# A nanobody against a Bacillota dTTP/UTP pyrophosphatase

The starting design was a 125-residue nanobody that met its target, a dTTP/UTP pyrophosphatase from Bacillota, through CDR2 and CDR3. Nothing was measured in the lab: every structure and outcome here is a computed prediction. Residues are numbered sequentially along each chain, without an antibody numbering scheme.

Target sequence: MKIILASNSPRRKELLQQVGIDFEVQAANVEEVTDKTKPDEVVVDLSLLKAKAIADKNPGRVVLAADTVVAYDGKILGKPKDEKDAFLMLSRLSGNTHQVYTGVAIVDETGNINTFAECTEVVMYENSPELIKKYIATGEPMDKAGAYGIQGKGAVLVKEIKGDYNNVVGLPLAKVYRSL

Starting nanobody: QVQLQESGGGLVQAGGSLRLSCAASGRTISDFNMGWFRKAPGKEREFVAAILSRSGSTYYADSVKGRFAFSRDNAKNTVYLQMNSLKPEDTAVYYCVARGGKLISIRSEGQYDYWGQGTQVTVSS

Predicted starting complex, target first:
């Protein structure tokens, strides 16, 4: 039986397809809001909110939801609102280590809930203002938390990671696979 | 591309009330999640209240719950913070804030795109 992916993320779809997980998409139409402030708690809470909304409409089905944030200096970074904001975000991350958290919520066939958060540390090169502006000009930053994508053209900004690469892309794929 | 203008701050005696207003221009407030943050001398900026665009649900910091009420008037493109039973620890600069897209963490100041210049509230003992 197909699982339900409660996400419209192209990256999450691609990751599930990569390992042969059969799924259909039903994005939750909920206000994705939490009163949590710690990144791991935020992503778990939002993932659970989405998973429950879909599971309530689909009894007996396995539902997978996820949520990803970029965190630096105790602050969760969102998508940049404009190119100036993207520049400020990337300048702060330049030469520093930040964290990517992805929360996962899985509701099984019986309604039992499994949640977890995965944290990956990302170390960026010292990226010159010129390189940052060049990257922003591609348009790639504007729909991404922290103003970059490791899978795309933003790969050149990243020096190393400590943890799960796919977690940075949008889903801790191996752990998700083992939890289904 | 929304400008936020706070008003209604001032000096008030402990136990008193004050109503802050935040008028928006450039864009309609009905499309925004709105909030209030405050900064007291020597303290980090902290969350006070939020009102969600879709549901109209309100959220409050524990320190102000039951004393403050957040409301929205779409016709005037203005939000209000009614502050009752004021205490000296409520003394701060109060900032009206807005988020034009999805708001993930209501208490995190980095989630809000637009900030007013702030209005001073001083509560004397």
């Amino acid at each position: 039986m197909k699982i339900i992916l409660a996400s419209n993320s192209p990256r999450r779809k691609e990751l599930l397809q990569q390992v042969g997980i059969d799924f259909e998409v039903q994005a939750a139409n909920v206000e994705e809001v939490t009163d949590k402030t710690k990144p791991d708690e935020v992503v778990v809470d939002l993932s659970l909110l989405k998973a429950k909304a879909i599971a309530d409409k689909n009894p007996g089905r396995v539902v997978l939801a996820a949520d990803t944030v970029v965190a630096y200096d105790g602050k969760i970074l969102g998508k940049p609102k404009d190119e100036k904001d993207a520049f400020l975000m990337l300048s702060r991350l330049s030469g520093n280590t930040h964290q990517v958290y992805t929360g996962v919520a899985i509701v099984d066939e019986t309604g039992n809930i499994n949640t977890f958060a995965e944290c990956t540390e990302v170390v960026m090169y010292e990226n010159s203002p010129e390189l940052i502006k060049k990257y922003i000009a591609t348009g790639e930053p504007m729909d991404k938390a922290g103003a970059y994508g490791i899978q795309g053209k933003g790969a050149v900004l990243v020096k190393e990671i400590k943890g799960d690469y796919n977690n940075v892309v949008g889903l801790p794929l191996a752990k998700v696979y083992r939890s289904l | 591309q929304v400008q936020l203008q706070e008003s209604g701050g001032g000096l008030v005696q402990a136990g008193g009330s004050l109503r802050l207003s935040c008028a928006a221009s450039g864009r309609t407030i009905s499309d925004f999640n709105m909030g209030w943050f405050r900064k007291a001398p020597g303290k980090e900026r902290e969350f006070v209240a939020a009102i969600l665009s879709r549901s109209g649900s309100t959220y409050y910091a524990d320190s102000v719950k039951g004393r403050f009420a957040f409301s929205r008037d779409n016709a005037k493109n203005t939000v209000y913070l009614q502050m009752n039973s004021l205490k000296p620890e409520d003394t701060a600069v109060y900032y009206c804030v807005a988020r034009g897209g999805k708001l993930i963490s209501i208490r995190s100041e980095g989630q809000y795109d637009y900030w007013g210049q702030g209005t001073q509230v001083t509560v004397s003992s």

CDR2 gathered around the target's Glu31, at one end of a loop running to Thr37. CDR3 lay along that loop, with Ile104 and Ile106 pairing their backbones with the target's Thr34, and continued toward its Lys75, Ile76 and Lys81. Each variant was made from, and compared with, the best design so far, which I call the reference. All edits were in the nanobody.

## CDR3 along the Thr34 loop

The first variant was Ser55→Asn + Ser105→Tyr + Ile106→Ser. Ser55 had hydrogen-bonded to the target's Glu31 and Ser105 to its Lys36 backbone, while Ile106 rested on its Asp35. The result was predicted to be a poorer binder than the reference, with no reliable pose. Several contacts were disturbed at once, so no single edit could be blamed.

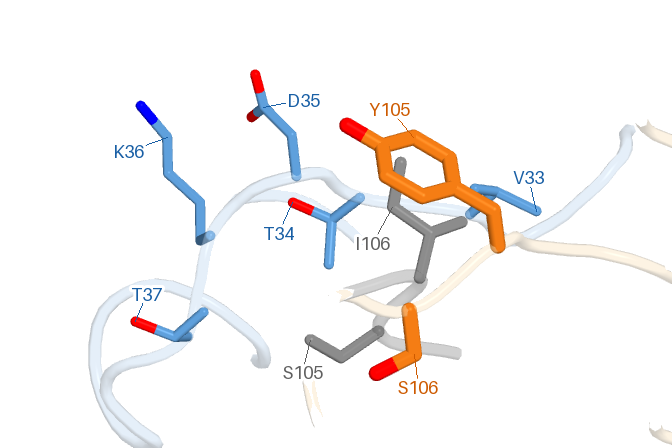
Ile106→Ser and Ser105→Tyr laid onto the earlier pose beside target Val33 to Thr37, with old side chains gray, new ones orange and target residues blue. In every panel, a dashed line is a polar contact in that particular model; the text follows the consensus of the predictions, so the two can differ.

Gly101→Ser added a side chain at a CDR3 position without steady target contact. The predicted effect on binding was neutral. The serine found no lasting partner either, and neighboring Lys102 stopped packing against the target's Glu32.

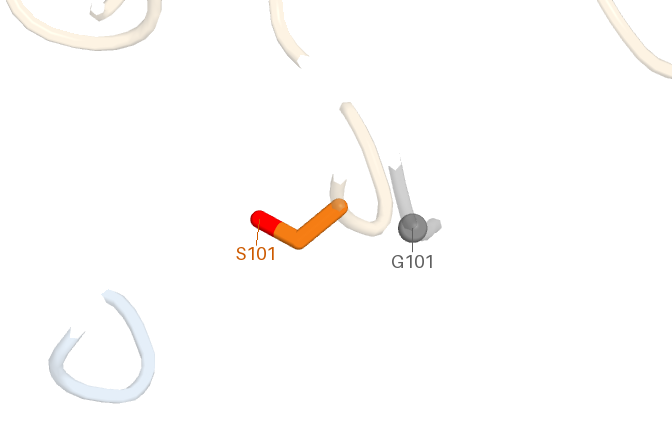
Gly101→Ser, with no target residue near enough to be drawn.

Ser55→Asn + Ser105→Val + Ser108→Gly replaced the serines bonded to the target's Glu31 and Lys36, along with one that grazed its Thr37. Predicted binding dropped, and the placement became uncertain. Valine cannot offer a side-chain hydrogen bond and glycine loosens a loop, but either explanation was confounded by the edit at 55.

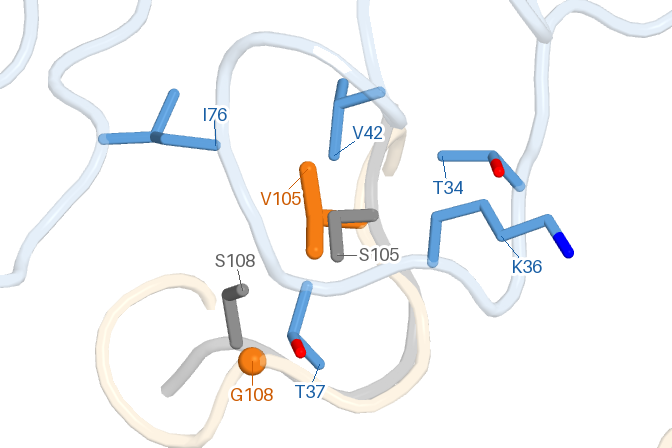
Ser105→Val and Ser108→Gly near target Thr34, Lys36, Thr37, Val42 and Ile76.

Ile104→Tyr put a ring on a residue that had engaged the target's Thr34 through its backbone. This variant was modelled as on par with the reference. The tyrosine packed against the target's Val42, Leu46, Val69, Ile76 and Gly78, a largely hydrophobic patch, and nanobody residues 53, 54 and 103 gained contacts. The backbone bond from 104 was no longer seen, which may have offset the extra packing.

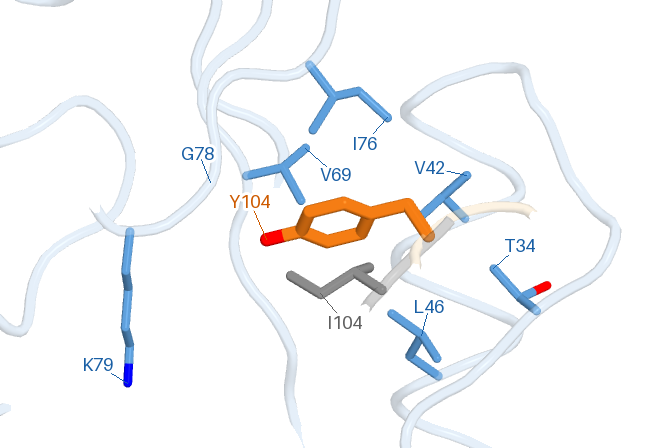
Ile104→Tyr among target Thr34, Val42, Leu46, Val69, Ile76 and Gly78.

## Around Glu31 and the loop beyond it

Leu52→Asp changed the CDR2 residue that lay against the target's Glu31 and Val33. The prediction was unfavorable, and no dependable pose emerged. A carboxylate would probably be repelled by the glutamate and make a poor partner for the valine.

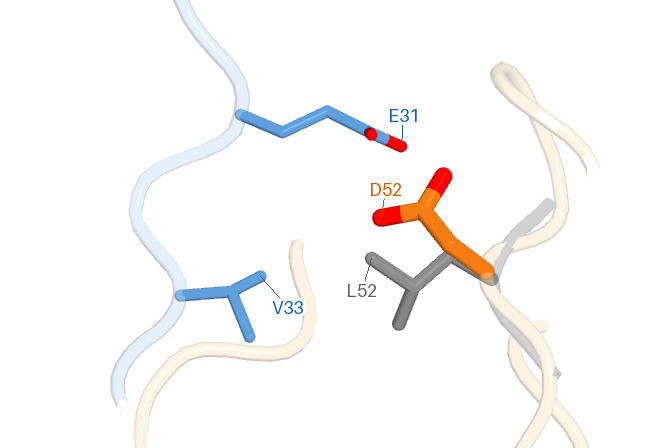
Leu52→Asp laid onto the earlier pose beside target Glu31 and Val33.

With Ser105→Arg, the hydrogen bond to the target's Lys36 backbone was tested on its own. Expected binding fell, and the complex was poorly defined. Together with the tyrosine and valine variants, this suggested that the site suits a small polar side chain, though only arginine was tried in isolation.

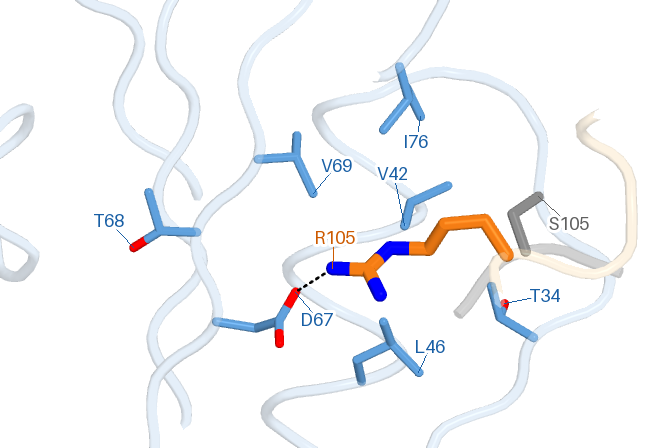
Ser105→Arg with target Thr34, Val42, Leu46, Asp67, Val69 and Ile76.

Leu52→Tyr offered an aromatic ring in place of the leucine packed on the target's Glu31 and Val33. It was expected to be a weaker binder than the reference and could not be placed with confidence. Taken with the aspartate, this pointed to a spot that wants a hydrophobic side chain of moderate size.

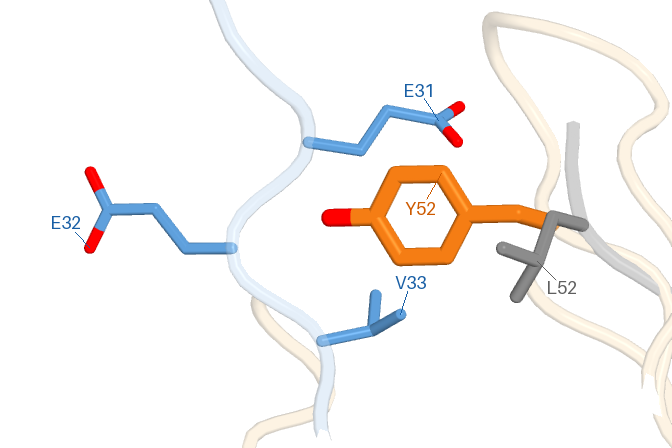
Leu52→Tyr beside target Glu31, Glu32 and Val33.

Arg54→Ile removed a CDR2 residue that hydrogen-bonded to the target's Asn29, packed on its Glu31 and also reached that glutamate through a backbone bond. The computed effect was unfavorable, leaving no trustworthy pose. A branched, nonpolar side chain presumably fitted badly against this polar surface.

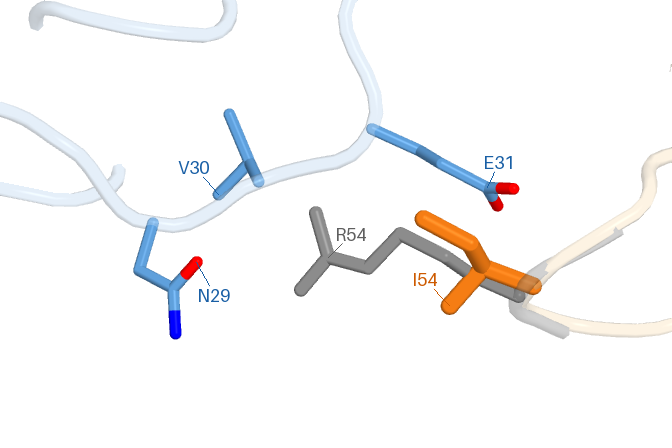
Arg54→Ile beside target Asn29, Val30 and Glu31.

## CDR3 from Glu32 to the Ile76 strand

Gln111→Tyr replaced the glutamine that hydrogen-bonded to the backbone of the target's Ile76. Modelled binding declined, and the pose was unresolved. A flexible amide suits the exposed edge of a strand, and a rigid ring probably could not reproduce its geometry.

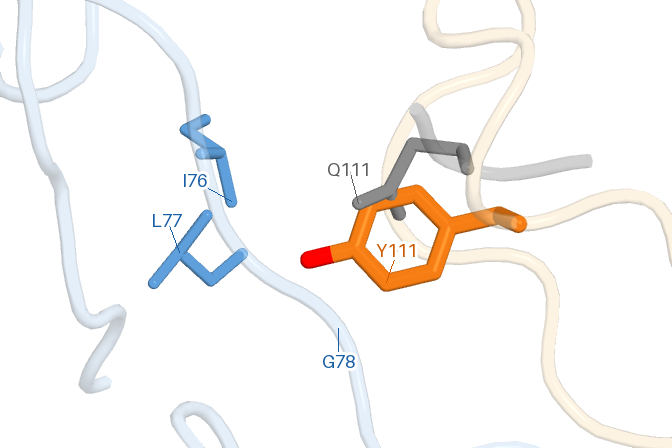
Gln111→Tyr next to target Ile76, Leu77 and Gly78.

Leu103→Val shortened a residue that only brushed the target's Glu32 and Val33. The variant was predicted to bind less well than the reference, with no convincing pose. Such slight contacts did not explain the loss; the leucine may help shape CDR3.

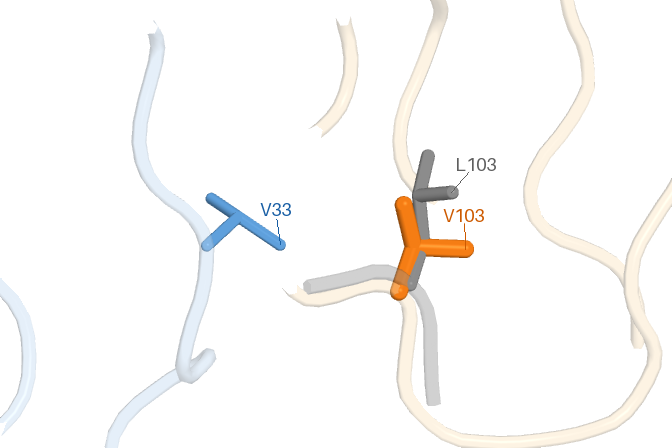
Leu103→Val beside target Val33.

Ser53→Asp + Leu103→Asn + Asp113→Gly altered residues that lightly touched the target's Glu31, skimmed its Glu32 and Val33, and packed on its Lys81, respectively. The predicted effect was adverse, and the nanobody had no settled position. Adding an acid near a glutamate and removing one near a lysine could both be costly, as could losing the leucine, but these effects were not separable.

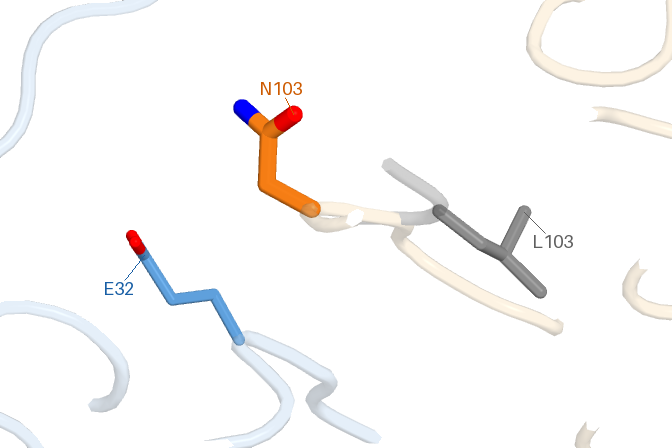
Leu103→Asn laid onto the earlier pose near target Glu32.

Ile104→Trp brought a still larger ring to the position whose backbone paired with the target's Thr34. Predicted binding stayed level. The tryptophan packed on the target's Val42, Leu46, Ile76 and Gly78, but the backbone bond again dropped out, and the nanobody's Lys102 came near the like charge of the target's Lys50. The patch seemed to accommodate bulk without rewarding it.

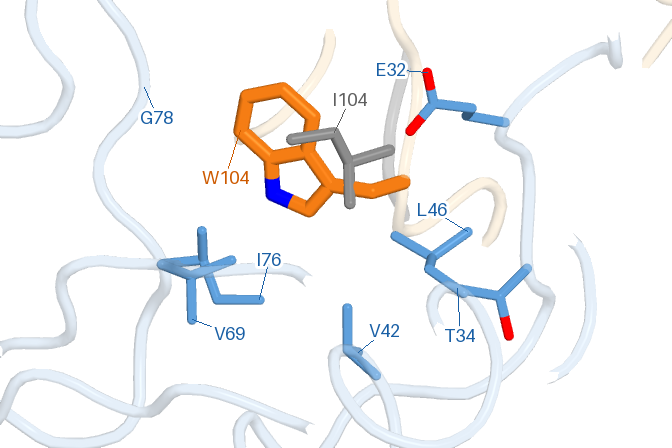
Ile104→Trp among target Thr34, Val42, Leu46, Val69, Ile76 and Gly78.

## The two ends of the Asn29–Thr37 stretch

Arg54→Gln put a neutral polar residue where arginine had engaged the target's Asn29 and Glu31. This was computed to be about as good a binder as the reference. The glutamine only grazed the glutamate, while the nanobody lost Ser55's backbone bond to it and Lys102's packing on the target's Glu32. Set against isoleucine, this implied that polarity at 54 mattered more than charge or those particular bonds.

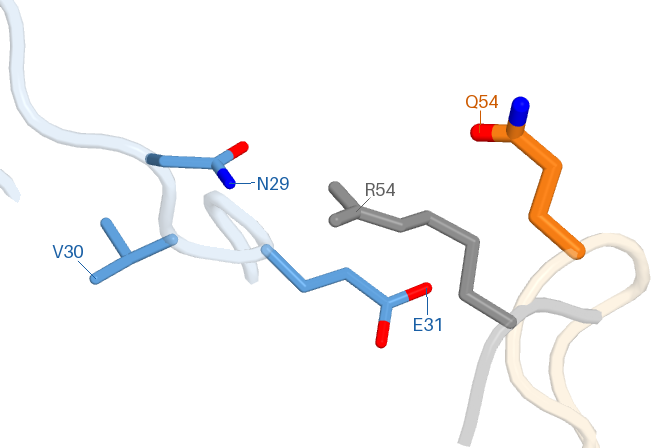
Arg54→Gln beside target Asn29, Val30 and Glu31.

Arg107→Tyr exchanged an arginine that lay on the target's Asp35 and Thr37 and hydrogen-bonded to the aspartate's backbone. The computed verdict was unfavorable, and no firm pose was found. Tyrosine lacks the flexibility and positive charge that probably suited this site. None of the variants to this point was carried forward.

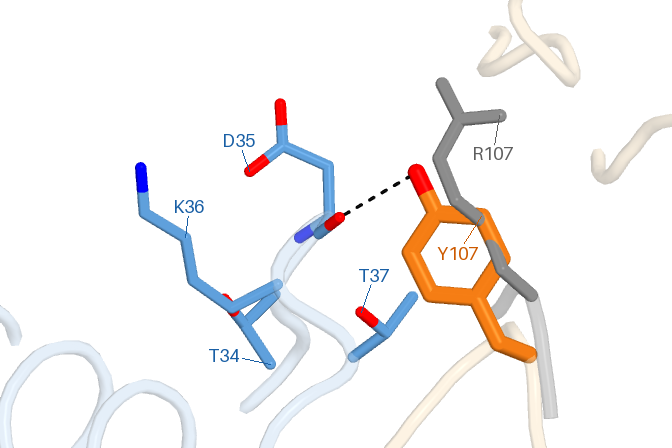
Arg107→Tyr alongside target Thr34, Asp35, Lys36 and Thr37.

## CDR3 between Thr34 and Lys81

Gly100→Asn + Gly101→Ser + Ile106→Val replaced two glycines lacking steady target contacts and trimmed the isoleucine that paired with the target's Thr34 and packed on its Asp35. Predicted binding rose sharply, and this variant became the reference.

Val106 kept both interactions, Asn100 had no steady partner, and Ser101 just reached the target's Lys81. The nanobody's Tyr59 now also packed on the target's Asp35. These modest changes hardly accounted for so large a gain. Replacing consecutive glycines may have stiffened CDR3 in a useful shape, but the serine alone had been neutral and the other edits were never isolated.

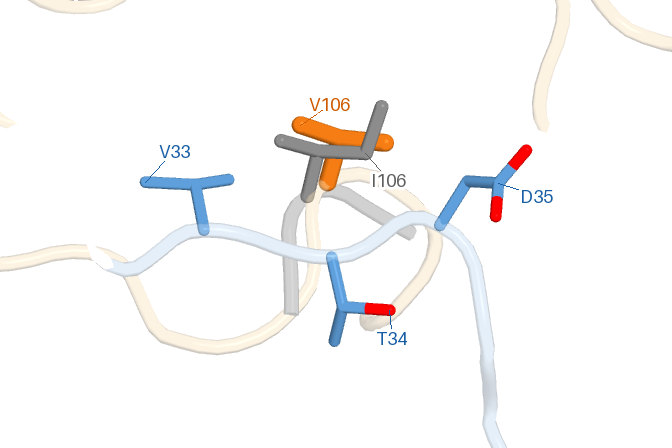
Ile106→Val beside target Val33, Thr34 and Asp35.

Ile104→Arg introduced a charge at the residue still backbone-paired with the target's Thr34. It was predicted to be a poorer binder than the new reference and was set aside. The arginine kept the pairing and even formed a salt bridge with the target's Asp67. Holding a charge beside the hydrophobic patch that had tolerated both aromatics probably cost more than the bridge returned.

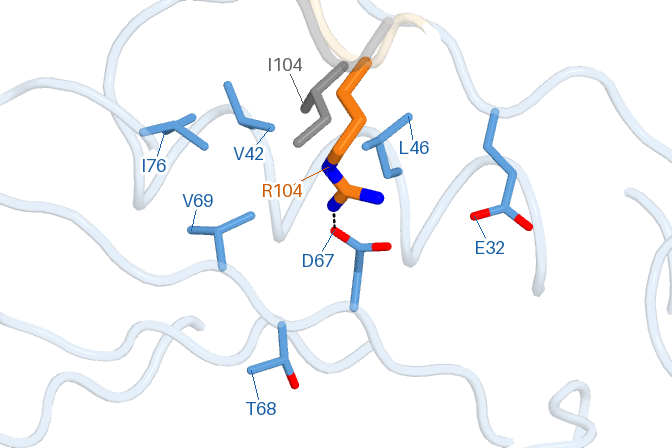
Ile104→Arg among target Val42, Leu46, Asp67, Val69 and Ile76.

Arg99→Ile changed a residue at the base of CDR3 that sat close to the target's Lys81. The predicted effect was favorable, making this the reference. The isoleucine had no steady target contact, so the benefit most plausibly came from relieving repulsion between positive charges.

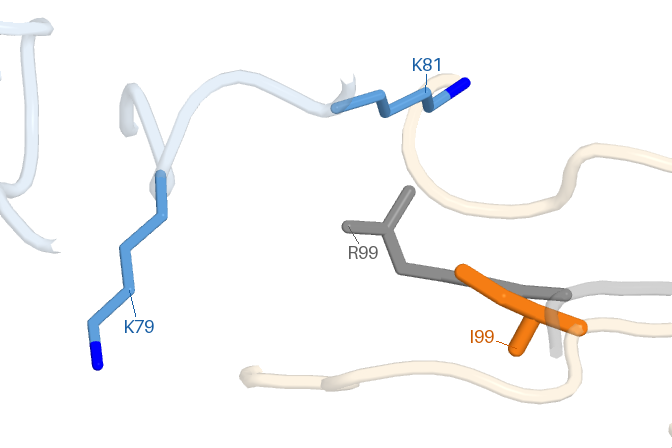
Arg99→Ile near target Lys79 and Lys81.

## CDR1 beside Glu31

Asn33→Asp placed an acid at a CDR1 position that had lightly touched the target's Glu31. Expected binding increased, and the edit was kept. Asp33 had no steady target contact, but the pose shifted. The nanobody's Ser57 and Tyr59 now hydrogen-bonded to the target's Glu31, and its Asp31 made a backbone bond to the target's Lys81. Leu52 stopped packing on that glutamate, and Arg54 lost its hydrogen bonds to the target. The gain seemed indirect, perhaps because the new charge nudged the nanobody into a better seat.

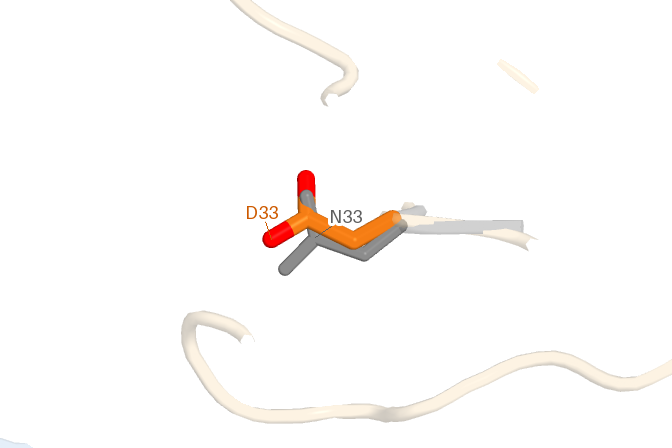
Asn33→Asp with the old nanobody laid onto the new pose and no target residue near enough to be drawn.

## The assembled interface

The best design carried Asn33→Asp + Arg99→Ile + Gly100→Asn + Gly101→Ser + Ile106→Val. It was predicted to bind far better than the start, with a confidently modelled interface.

Final nanobody: QVQLQESGGGLVQAGGSLRLSCAASGRTISDFDMGWFRKAPGKEREFVAAILSRSGSTYYADSVKGRFAFSRDNAKNTVYLQMNSLKPEDTAVYYCVAINSKLISVRSEGQYDYWGQGTQVTVSS

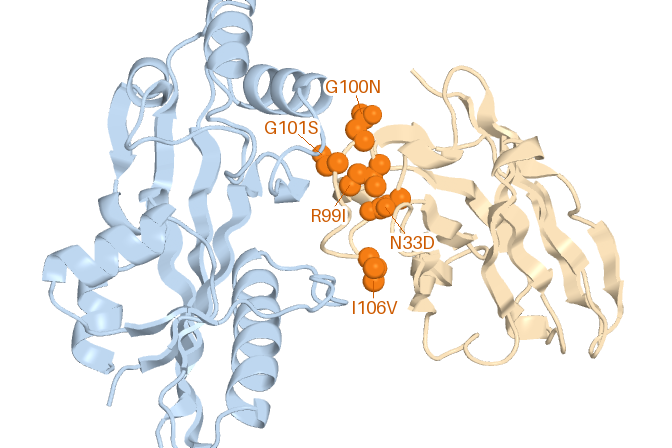
The whole final complex, with the target pale blue, the nanobody pale orange and side chains that differ from the start as orange spheres.

## What this target wants

The predictions favored a CDR3 laid along the target's Thr34 loop, with the backbones of nanobody positions 104 and 106 paired to that threonine. Position 104 accepted isoleucine or an aromatic, but arginine was disfavored. Valine served at 106, and Ser105 and Arg107 were best retained against the target's Lys36 and Asp35. Leu103 was also worth keeping despite its slight contacts.

In CDR2, the models preferred leucine at 52 against the target's Val33, over either an acid or a ring, and a polar residue at 54. The hydroxyls of Ser55, Ser57 and Tyr59 suited the target's Glu31, in a pose reached with aspartate at nanobody position 33.

The other side of the site was largely basic, and there the predictions favored polar or acidic partners. In the final model, the nanobody's Gly110 and Gln111 hydrogen-bonded to the target's Lys75–Ile76 strand, and its Asp113 formed salt bridges with the target's Lys75 and Arg92. Asn100 made a backbone bond to the target's Lys81, and Ser101 hydrogen-bonded to its Asp85. The models argued against a ring at 111 and against positive charge at 99, where an uncharged residue was preferable even though it made no steady contact.